Student: These are the two sequences I'm starting from. The target is a response regulator transcription factor from Tautonia, possibly only one domain of it, and the binder is an antibody Fv.
Target: MFPHLLLAESDPSLRSILADYFASLGFQVETANDGLDCLDRLRSSQPEVIVIDADLAWGGGDGVLSLIHERQSQVPQAVIAIGTESPERLADRLGLSPQVCLSKPVHPSSLVIRIATQLFTTNLQTANMPAFR
Starting design, heavy and light chains: VH: EVQLVESGGGLVKPGGSLKLSCAASGFTDSISMTSWVRQTPEKRLEWVATIINPFGLIYYPDSVKGRFTISRDNAKNSLYLQMSSLRSEDTAMYYCARLEPRKRRSGPMEYWGQGTSVTVSS VL: EIVLTQSPALMAASPGEKVTITCSVSLSISSSHLFWYQQKSETSPKPWIYGASNLASGVPVRFSGSGSGTSYSLTISSMEAEDAATYYCQQHNIELQTFGGGTKLEIK

A model of the two together, with the target as the first chain:
């Protein structure tokens, strides 16, 4: 069974490019175009992977990530954040490890490596939220 | 019931080539790390290649990089190791080993085949 | 480069003895990336301990694992004849896998 991926990105061109890329790899891709849509899909589908833009409309990516962190019951196995800031600044803003943050422009292959890293090398002894600080 | 079966081992001269196969059956998860790991006559375990599905990520240690190529045929549920420029130190039992992360986010190589023997000798 | 050094390479124990096998890692690693395998003669390695301290399915409770950073160990609280085997530690991430040299454990 192929993994379920939620892509939360407000820019329709970038959303389409990334969705097509992950679908070509065999992911079951769902998209969300704003923070409210993203939260609704997180509740209904429980994706294994989320790729989230820090600058989502309607609550922003930081709002969505804060709710994921607080609830714990909706945490995907892999969390990747993208944005226009440096990985370090994205990490500070979002409460994430810099290693799961990428600056735009993103190469889709860089996302794949980070997803694979989280799926196979995440510490089993943490609180199931290794991407969060 | 899940199973990995290696084949294609044998005796080959230095500088020669050999292609190993690993047939997988009974696995339902499309996300996997599958590796070739060899055990030398001295009983040391050495990793030689990894492929990560569905991403197509491939990794090798420096000791075999450029000489060994891992590949897959998903329609046949098979993995291959093409070995070239073989040396005496490549003599080993070659195991195919698999990890599926959805049940265990960070785990050992969970499933192993019985191995196929490769001897590189004049 | 990460190097795993196991000690001792060879040991024997009588039934009922406590056994400790060590794995030194040349660079500090997360304990979740440290694994142990048991291998008996003429068979492939079997997962034994994962994440440094968690027993794989079917592993007797007399086995335990511990450690962090650069120092890890596998302990058998009371040796049994069926525990005679070779034990390997392993570190892996998606880009690199490294095994220790092995510890052969024999029954007296």
């Amino acid at each position: 069974m192929f993994p379920h991926l939620l892509l939360a990105e407000s820019d329709p061109s970038l959303r389409s490019i990334l969705a097509d890329y992950f679908a070509s790899l065999g992911f079951q891709v769902e998209t969300a175009n704003d923070g409210l849509d993203c939260l609704d899909r997180l509740r209904s589908s429980q994706p294994e992977v989320i790729v989230i833009d820090a600058d989502l409309a309607w609550g922003g990516g930081d709002g969505v990530l804060s709710l994921i962190h607080e609830r714990q019951s909706q945490v995907p196995q892999a969390v990747i954040a993208i944005g226009t800031e440096s990985p370090e600044r994205l990490a500070d803003r979002l409460g994430l490890s810099p290693q799961v943050c990428l600056s735009k422009p993103v190469h889709p292959s860089s996302l794949v490596i980070r997803i694979a890293t989280q799926l196979f090398t995440t510490n089993l002894q943490t609180a199931n939220m290794p991407a969060f600080r | 019931e899940v199973q990995l079966v290696e084949s294609g081992g044998g005796l080959v001269k230095p500088g020669g080539s050999l292609k190993l196969s690993c047939a997988a059956s009974g696995f339902t998860d499309s996300i996997s790390m599958t590796s070739w790991v060899r055990q030398t006559p001295e009983k040391r375990l050495e990793w030689v290649a990894t492929i990560i599905n569905p991403f197509g990520l491939i990794y090798y240690p420096d000791s075999v990089k450029g000489r060994f190529t891992i590949s897959r045929d998903n329609a046949k549920n098979s993995l291959y190791l093409q070995m070239s420029s073989l040396r005496s130190e490549d003599t080993a039992m070659y195991y195919c080993a698999r990890l599926e992360p959805r049940k265990r986010r960070s785990g050992p190589m969970e499933y192993w085949g019985q191995g196929t023997s490769v001897t590189v000798s004049s | 480069e990460i190097v795993l050094t196991q000690s001792p390479a060879l040991m024997a124990a009588s039934p009922g003895e406590k056994v400790t096998i060590t794995c030194s890692v040349s660079l500090s690693i997360s304990s979740s990336h440290l694994f142990w395998y048991q291998q008996k003669s003429e068979t492939s390695p079997k997962p034994w301990i994962y994440g440094a301290s968690n027993l794989a399915s079917g592993v007797p409770v007399r086995f335990s694992g511990s450690g962090s950073g650069t120092s890890y160990s596998l302990t058998i609280s009371s040796m049994e004849a069926e525990d005679a085997a070779t034990y390997y530690c392993q570190q892996h991430n998606i880009e690199l896998q490294t095994f220790g040299g092995g510890t052969k454990l024999e029954i007296k």
Where does the antibody sit?

Tutor: Mostly on a greasy patch of the target. The helix residues V112, I113, I115, A116, L119 and F120 form much of it, with F27 and the chain start, M1 to P3, alongside. The strip from T121 to N123 lies at the edge. In the starting model the heavy chain does most of the work: F55 in CDR-H2 packs on F27, V112, I115, A116 and L119, while I31, M33, I52, L99 and P101 all meet F120. From the light chain, I94 touches A116, T117 and F120, and S32 touches N123. Residues are counted straight along each chain, so these aren't Kabat numbers. Keep in mind that every structure and outcome here is computed, not measured: plausible, but untested.

Student: Start with heavy-chain P54F, in CDR-H2. P54 only grazes the target's L25. Classify the variant as affinity-enhancing, affinity-reducing, or neutral toward the target.

Tutor: Affinity-enhancing, by prediction, and plainly so. F54 packs on the target's P3, L25, G26 and F27, where proline had almost nothing. A large aromatic side chain probably suits this greasy corner. One backbone hydrogen bond, from heavy-chain T28 to M1, is lost along the way. P54F is carried forward as the best design so far.

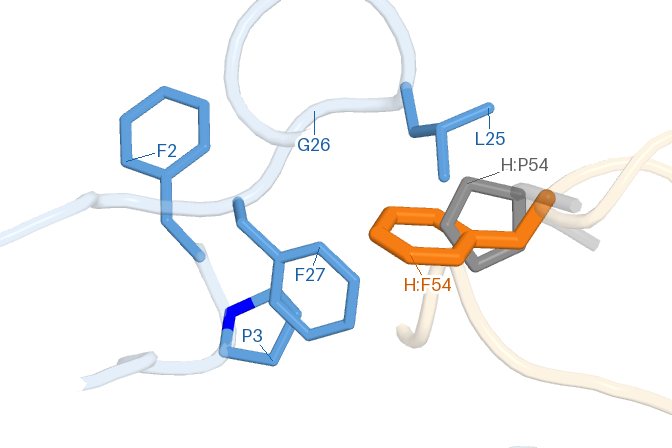
Close-up of heavy-chain P54F, with the old side chain in gray, the new one in orange and target residues F2, P3, L25, G26 and F27 in blue. Dashes in these pictures mark polar contacts in a single prediction; the discussion ignores those that don't recur across predictions.

Student: Next, heavy-chain E100L in CDR-H3, added to P54F. E100 has no steady contact with the target. Is this variant an improvement over the best design so far?

Tutor: Yes, a plain improvement is predicted. L100 itself makes only marginal contact with F120, but the modelled pose shifts. Heavy-chain R102 gives up its salt bridge with the target's E48 and its packing on M1 and P3. Its side chain instead hydrogen-bonds to the backbones of Q77 and Q118. Losing an unpartnered negative charge beside a greasy surface may help, though the contacts don't settle the cause. P54F/E100L becomes the best design so far.

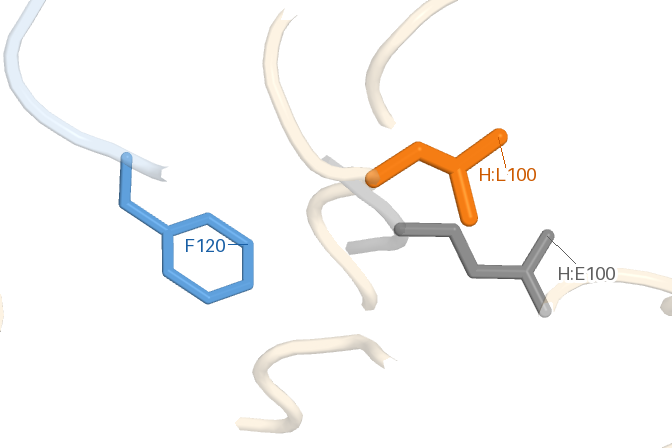
Close-up of heavy-chain E100L, with target residue F120.

Student: Now the light chain: H33Y, in CDR-L1. H33 packs on the target's T121. Does the mutation hurt binding?

Tutor: No, predicted binding is essentially unchanged, so P54F/E100L stays in place. Y33 still packs on T121 and adds T117. Elsewhere, the side chain of light-chain S31 gains a hydrogen bond to N123, and the backbone of heavy-chain R104 gains one to N128. The model gives no clear reason why these extras bring no benefit.

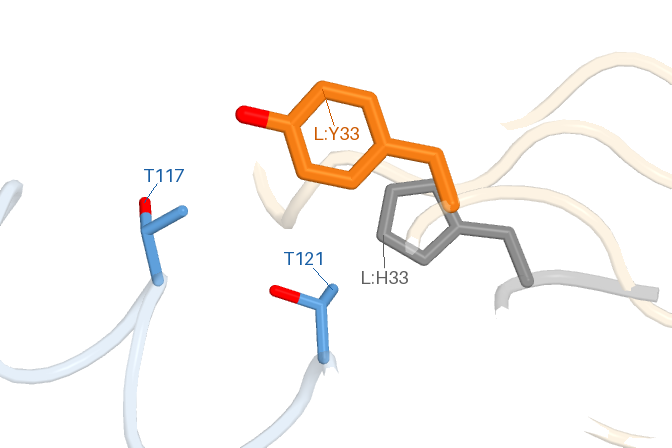
Close-up of light-chain H33Y, with target residues T117 and T121.

Student: What about light-chain I94Y, in CDR-L3? In the best design so far, I94 packs on A116 and F120. Should I expect a boost in binding?

Tutor: No, expect a decline, and a large one by prediction. Y94 keeps F120 and picks up T117 but loses A116, and heavy-chain I52 loses its own contact with F120. New packing by heavy-chain R102 on T121 and P108 on T122 doesn't make up for it. Tyrosine is bulkier and more polar than isoleucine, which may be a poor match for this spot. The mutation is dropped.

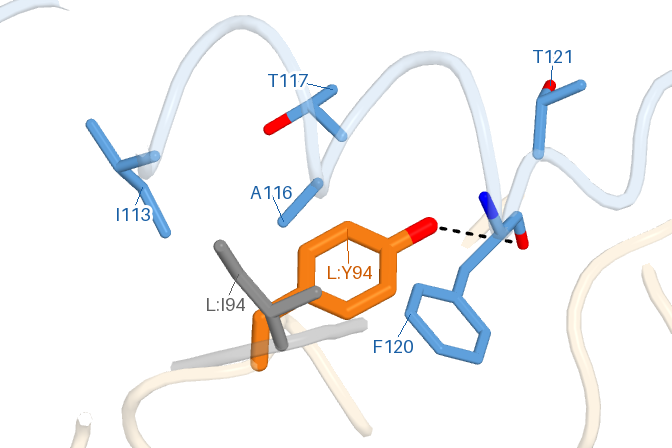
Close-up of light-chain I94Y, with target residues I113, A116, T117, F120 and T121.

Student: Back to light-chain position 33, this time H33T. The histidine's contact is T121. Affinity-enhancing, affinity-reducing, or neutral?

Tutor: Neutral, by prediction, so the best design so far is unchanged. T33 packs on T121 just as histidine does. Light-chain I94 also reaches I113, and the side chain of heavy-chain R102 bonds to the backbone of A127. Histidine, tyrosine and threonine all score alike here, so this position probably asks little of its side chain.

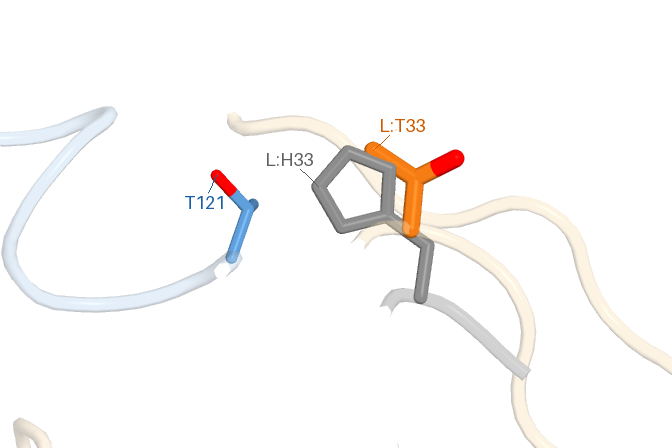
Close-up of light-chain H33T, with target residue T121.

Student: Consider heavy-chain F55D, in CDR-H2. F55 is the residue packed on F27, V112, I115, A116 and L119. Is this variant an improvement over the best design so far?

Tutor: No, it's a big step backward in the predictions. The model doesn't settle on a trustworthy pose, so there are no new contacts to describe. The likely reason is charge: aspartate puts a negative group where phenylalanine was surrounded by greasy side chains. F55 stays.

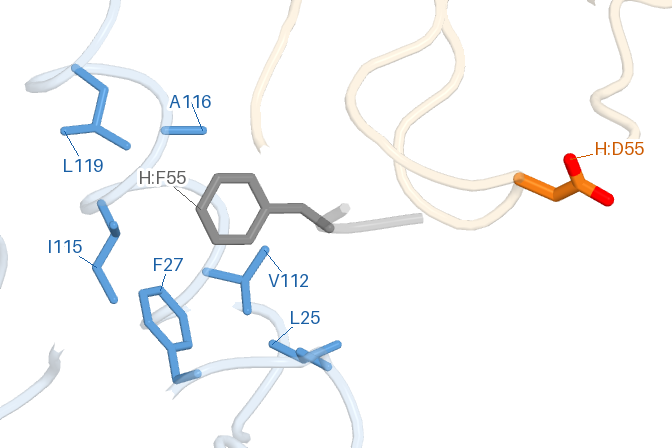
Close-up of heavy-chain F55D, laid onto the earlier design's pose, with target residues L25, F27, V112, I115, A116 and L119.

Student: Then try a greasy replacement at the same place, heavy-chain F55V. Does that hurt binding?

Tutor: Yes, it is predicted to hurt badly. Of the five residues F55 touches, V55 keeps only V112. Heavy-chain F54 now packs on F2, and the side chain of S30 bonds to F2's backbone, but neither rescues the variant. Valine is uncharged and greasy, so charge can't be the whole story at this position; size probably matters too. F55 is kept again.

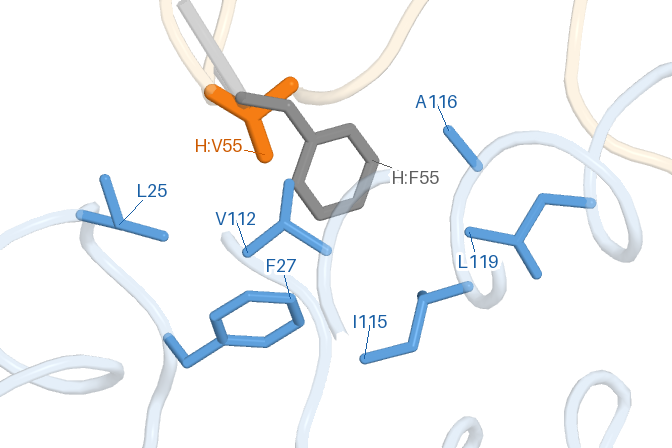
Close-up of heavy-chain F55V, with target residues L25, F27, V112, I115, A116 and L119.

Student: Next door, heavy-chain F54P puts the original proline back while keeping L100. F54 packs on P3, L25, G26 and F27. Should I expect a boost?

Tutor: No, expect a decline, a plain one in the model. P54 holds on to P3 and F27 but loses L25 and G26. Proline is smaller and not aromatic, so it probably fills the corner less well. This also shows that phenylalanine's predicted advantage at 54 persists with L100 present. F54 remains.

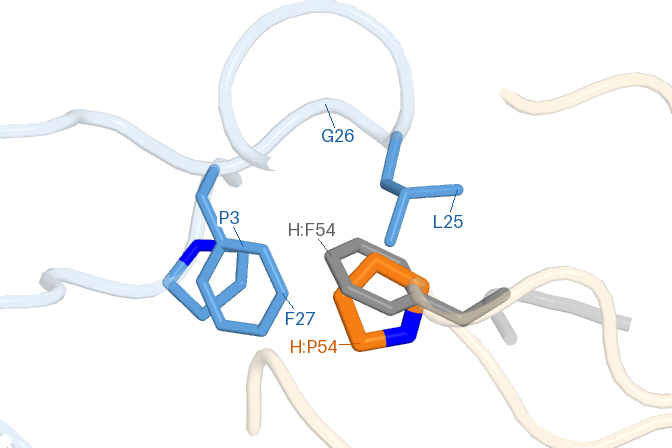
Close-up of heavy-chain F54P, with target residues P3, L25, G26 and F27.

Student: And heavy-chain F54H, which swaps the same four-residue contact for a different ring? Classify it.

Tutor: Affinity-reducing, again plainly, by prediction. H54 packs on F2 instead of the four residues F54 covers, and neighbouring F55 loses I115 and L119. Histidine is aromatic too, but it is smaller and more polar, which may suit this greasy corner less. The best design so far stands.

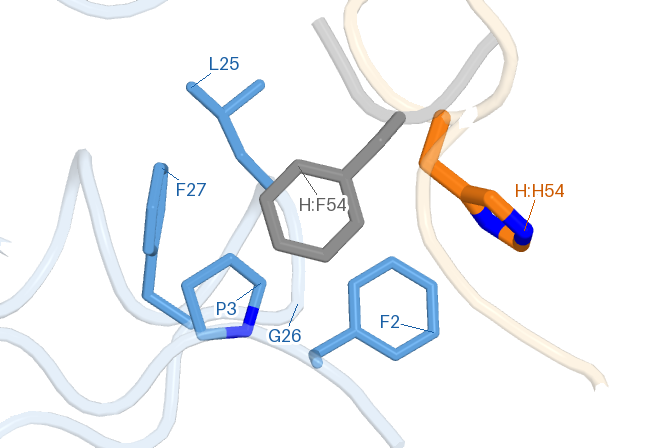
Close-up of heavy-chain F54H, with target residues F2, P3, L25, G26 and F27.

Student: Over to light-chain Y50W. Y50 is a framework residue just before CDR-L2, and it only brushes L124. Is the variant an improvement?

Tutor: No, it's predicted to be on par, and the mutation isn't carried forward. W50 packs on T122 instead. One large aromatic replaces another at the rim of the interface, so a small effect isn't surprising.

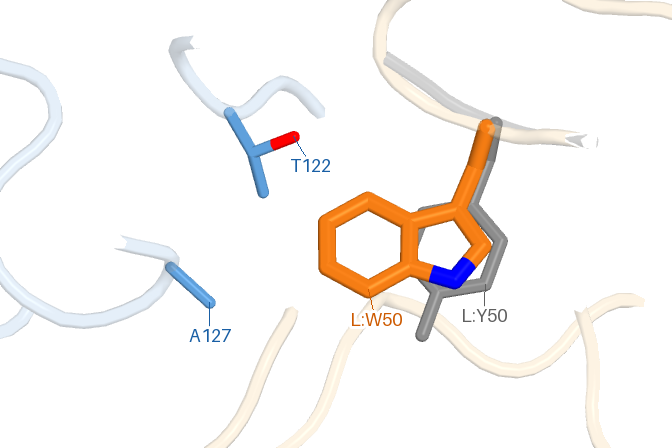
Close-up of light-chain Y50W, with the old binder laid onto the new pose and target residues T122 and A127.

Student: Light-chain N54D is in CDR-L2, where N54 has no steady contact with the target. Does it hurt binding?

Tutor: No, predicted binding is essentially unchanged, and N54 is kept. That's despite visible gains: D54 packs on N123 and L124, its side chain bonds to L124's backbone, and light-chain S32 packs on T121. Meanwhile, heavy-chain R102 loses its bond to the backbone of Q118. Gains and loss may roughly cancel, but the contacts can't prove it.

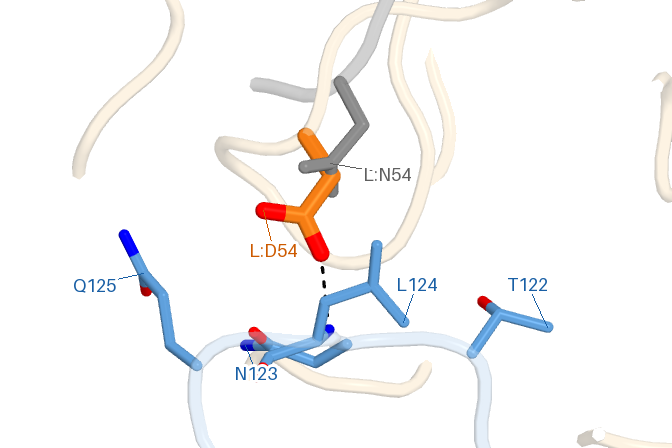
Close-up of light-chain N54D, with target residues T122, N123, L124 and Q125.

Student: Heavy-chain R102Y, in CDR-H3, removes a busy residue. R102's side chain bonds to the backbones of Q77 and Q118 and packs on Q77 and P130, while its own backbone bonds to Q77 and L119. Should I expect a boost?

Tutor: No, expect no change, by prediction. Y102 keeps the backbone bond with L119 and packs on F120, T121, T122, N123 and L124. It seems to trade arginine's hydrogen bonds for broader packing, at no net gain. R102 stays in the best design so far.

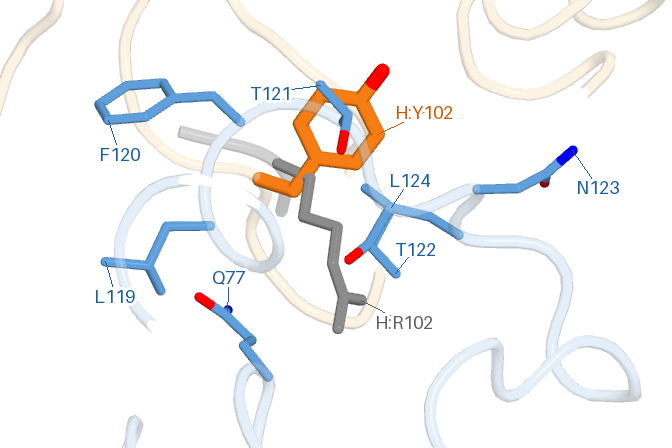
Close-up of heavy-chain R102Y, with target residues Q77, L119, F120, T121, T122, N123 and L124.

Student: Return to light-chain position 94 with I94T. Isoleucine packs on A116 and F120. How would you classify this one?

Tutor: Affinity-reducing, plainly, in the predictions. The pose shifts, and T94 makes only faint contact with T122 and N123. Heavy-chain L57 packs on I113 and M129, and Y59 on L124, without restoring the balance. Threonine is smaller and more polar than isoleucine, so it probably gives the greasy patch less to hold. I94 is kept.

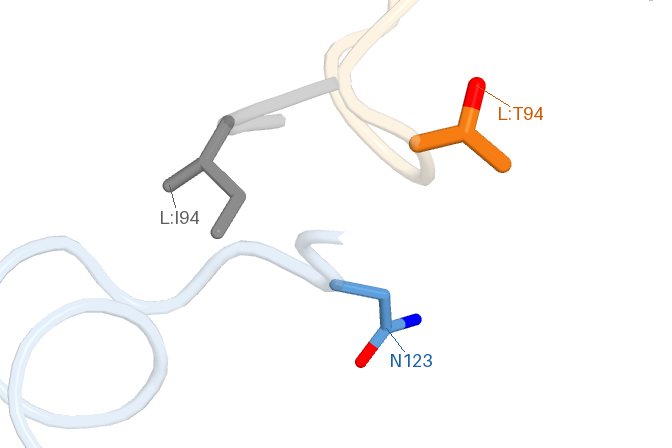
Close-up of light-chain I94T, with the old binder laid onto the new pose and target residue N123.

Student: Heavy-chain L99F, in CDR-H3: L99 packs on F120. Is the variant an improvement over the best design so far?

Tutor: No, it's on par by prediction, so L99 stays. F99 packs on F120 as well. Both side chains are greasy, and either seems able to serve here.

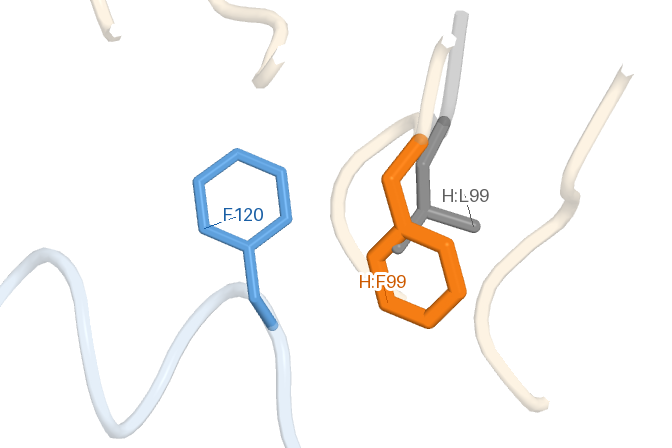
Close-up of heavy-chain L99F, with target residue F120.

Student: So which design comes out on top overall?

Tutor: The heavy-chain P54F/E100L variant, with the light chain untouched. It is predicted to be far better than the starting design, with a confidently modelled interface.
Final design, heavy and light chains: VH: EVQLVESGGGLVKPGGSLKLSCAASGFTDSISMTSWVRQTPEKRLEWVATIINFFGLIYYPDSVKGRFTISRDNAKNSLYLQMSSLRSEDTAMYYCARLLPRKRRSGPMEYWGQGTSVTVSS VL: EIVLTQSPALMAASPGEKVTITCSVSLSISSSHLFWYQQKSETSPKPWIYGASNLASGVPVRFSGSGSGTSYSLTISSMEAEDAATYYCQQHNIELQTFGGGTKLEIK

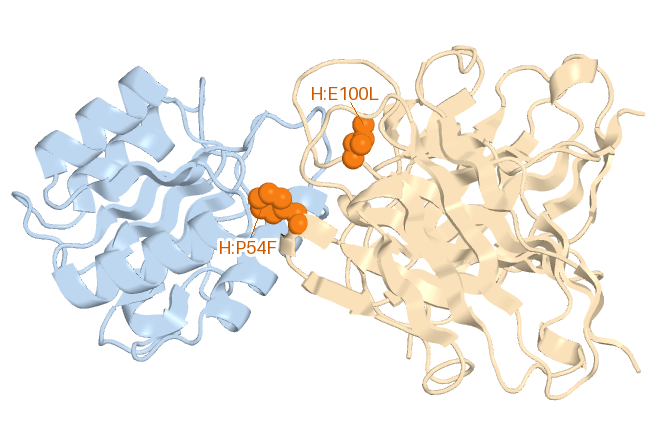
The whole final complex, with the target in pale blue, the binder in pale orange and the side chains that differ from the start as orange spheres.

Student: What does this target want from a binder, then?

Tutor: The predictions favor large, greasy side chains on its greasy patch. Heavy-chain 55 is the most demanding position tested: phenylalanine covers F27 and the helix from V112 to L119, and both charged aspartate and smaller valine cost a lot. Heavy-chain 54 also favors phenylalanine, against P3, L25, G26 and F27, over proline or histidine. Light-chain 94 favors isoleucine against A116 and F120; bulkier tyrosine and smaller threonine, both more polar, do worse.

Student: And CDR-H3?

Tutor: At heavy-chain 100, leucine is favored over glutamate, but that rests on one comparison in which the pose also moved. Position 99 takes leucine or phenylalanine against F120, and 102 takes arginine or tyrosine. Light-chain 33, 50 and 54 tolerate the changes tried, so they look like poor places to seek large gains. Above all, the predictions advise against charge or lost bulk at heavy-chain 55, and against trading away the greasy side chains at heavy-chain 54 and light-chain 94. An extra contact at the rim is no promise of better binding.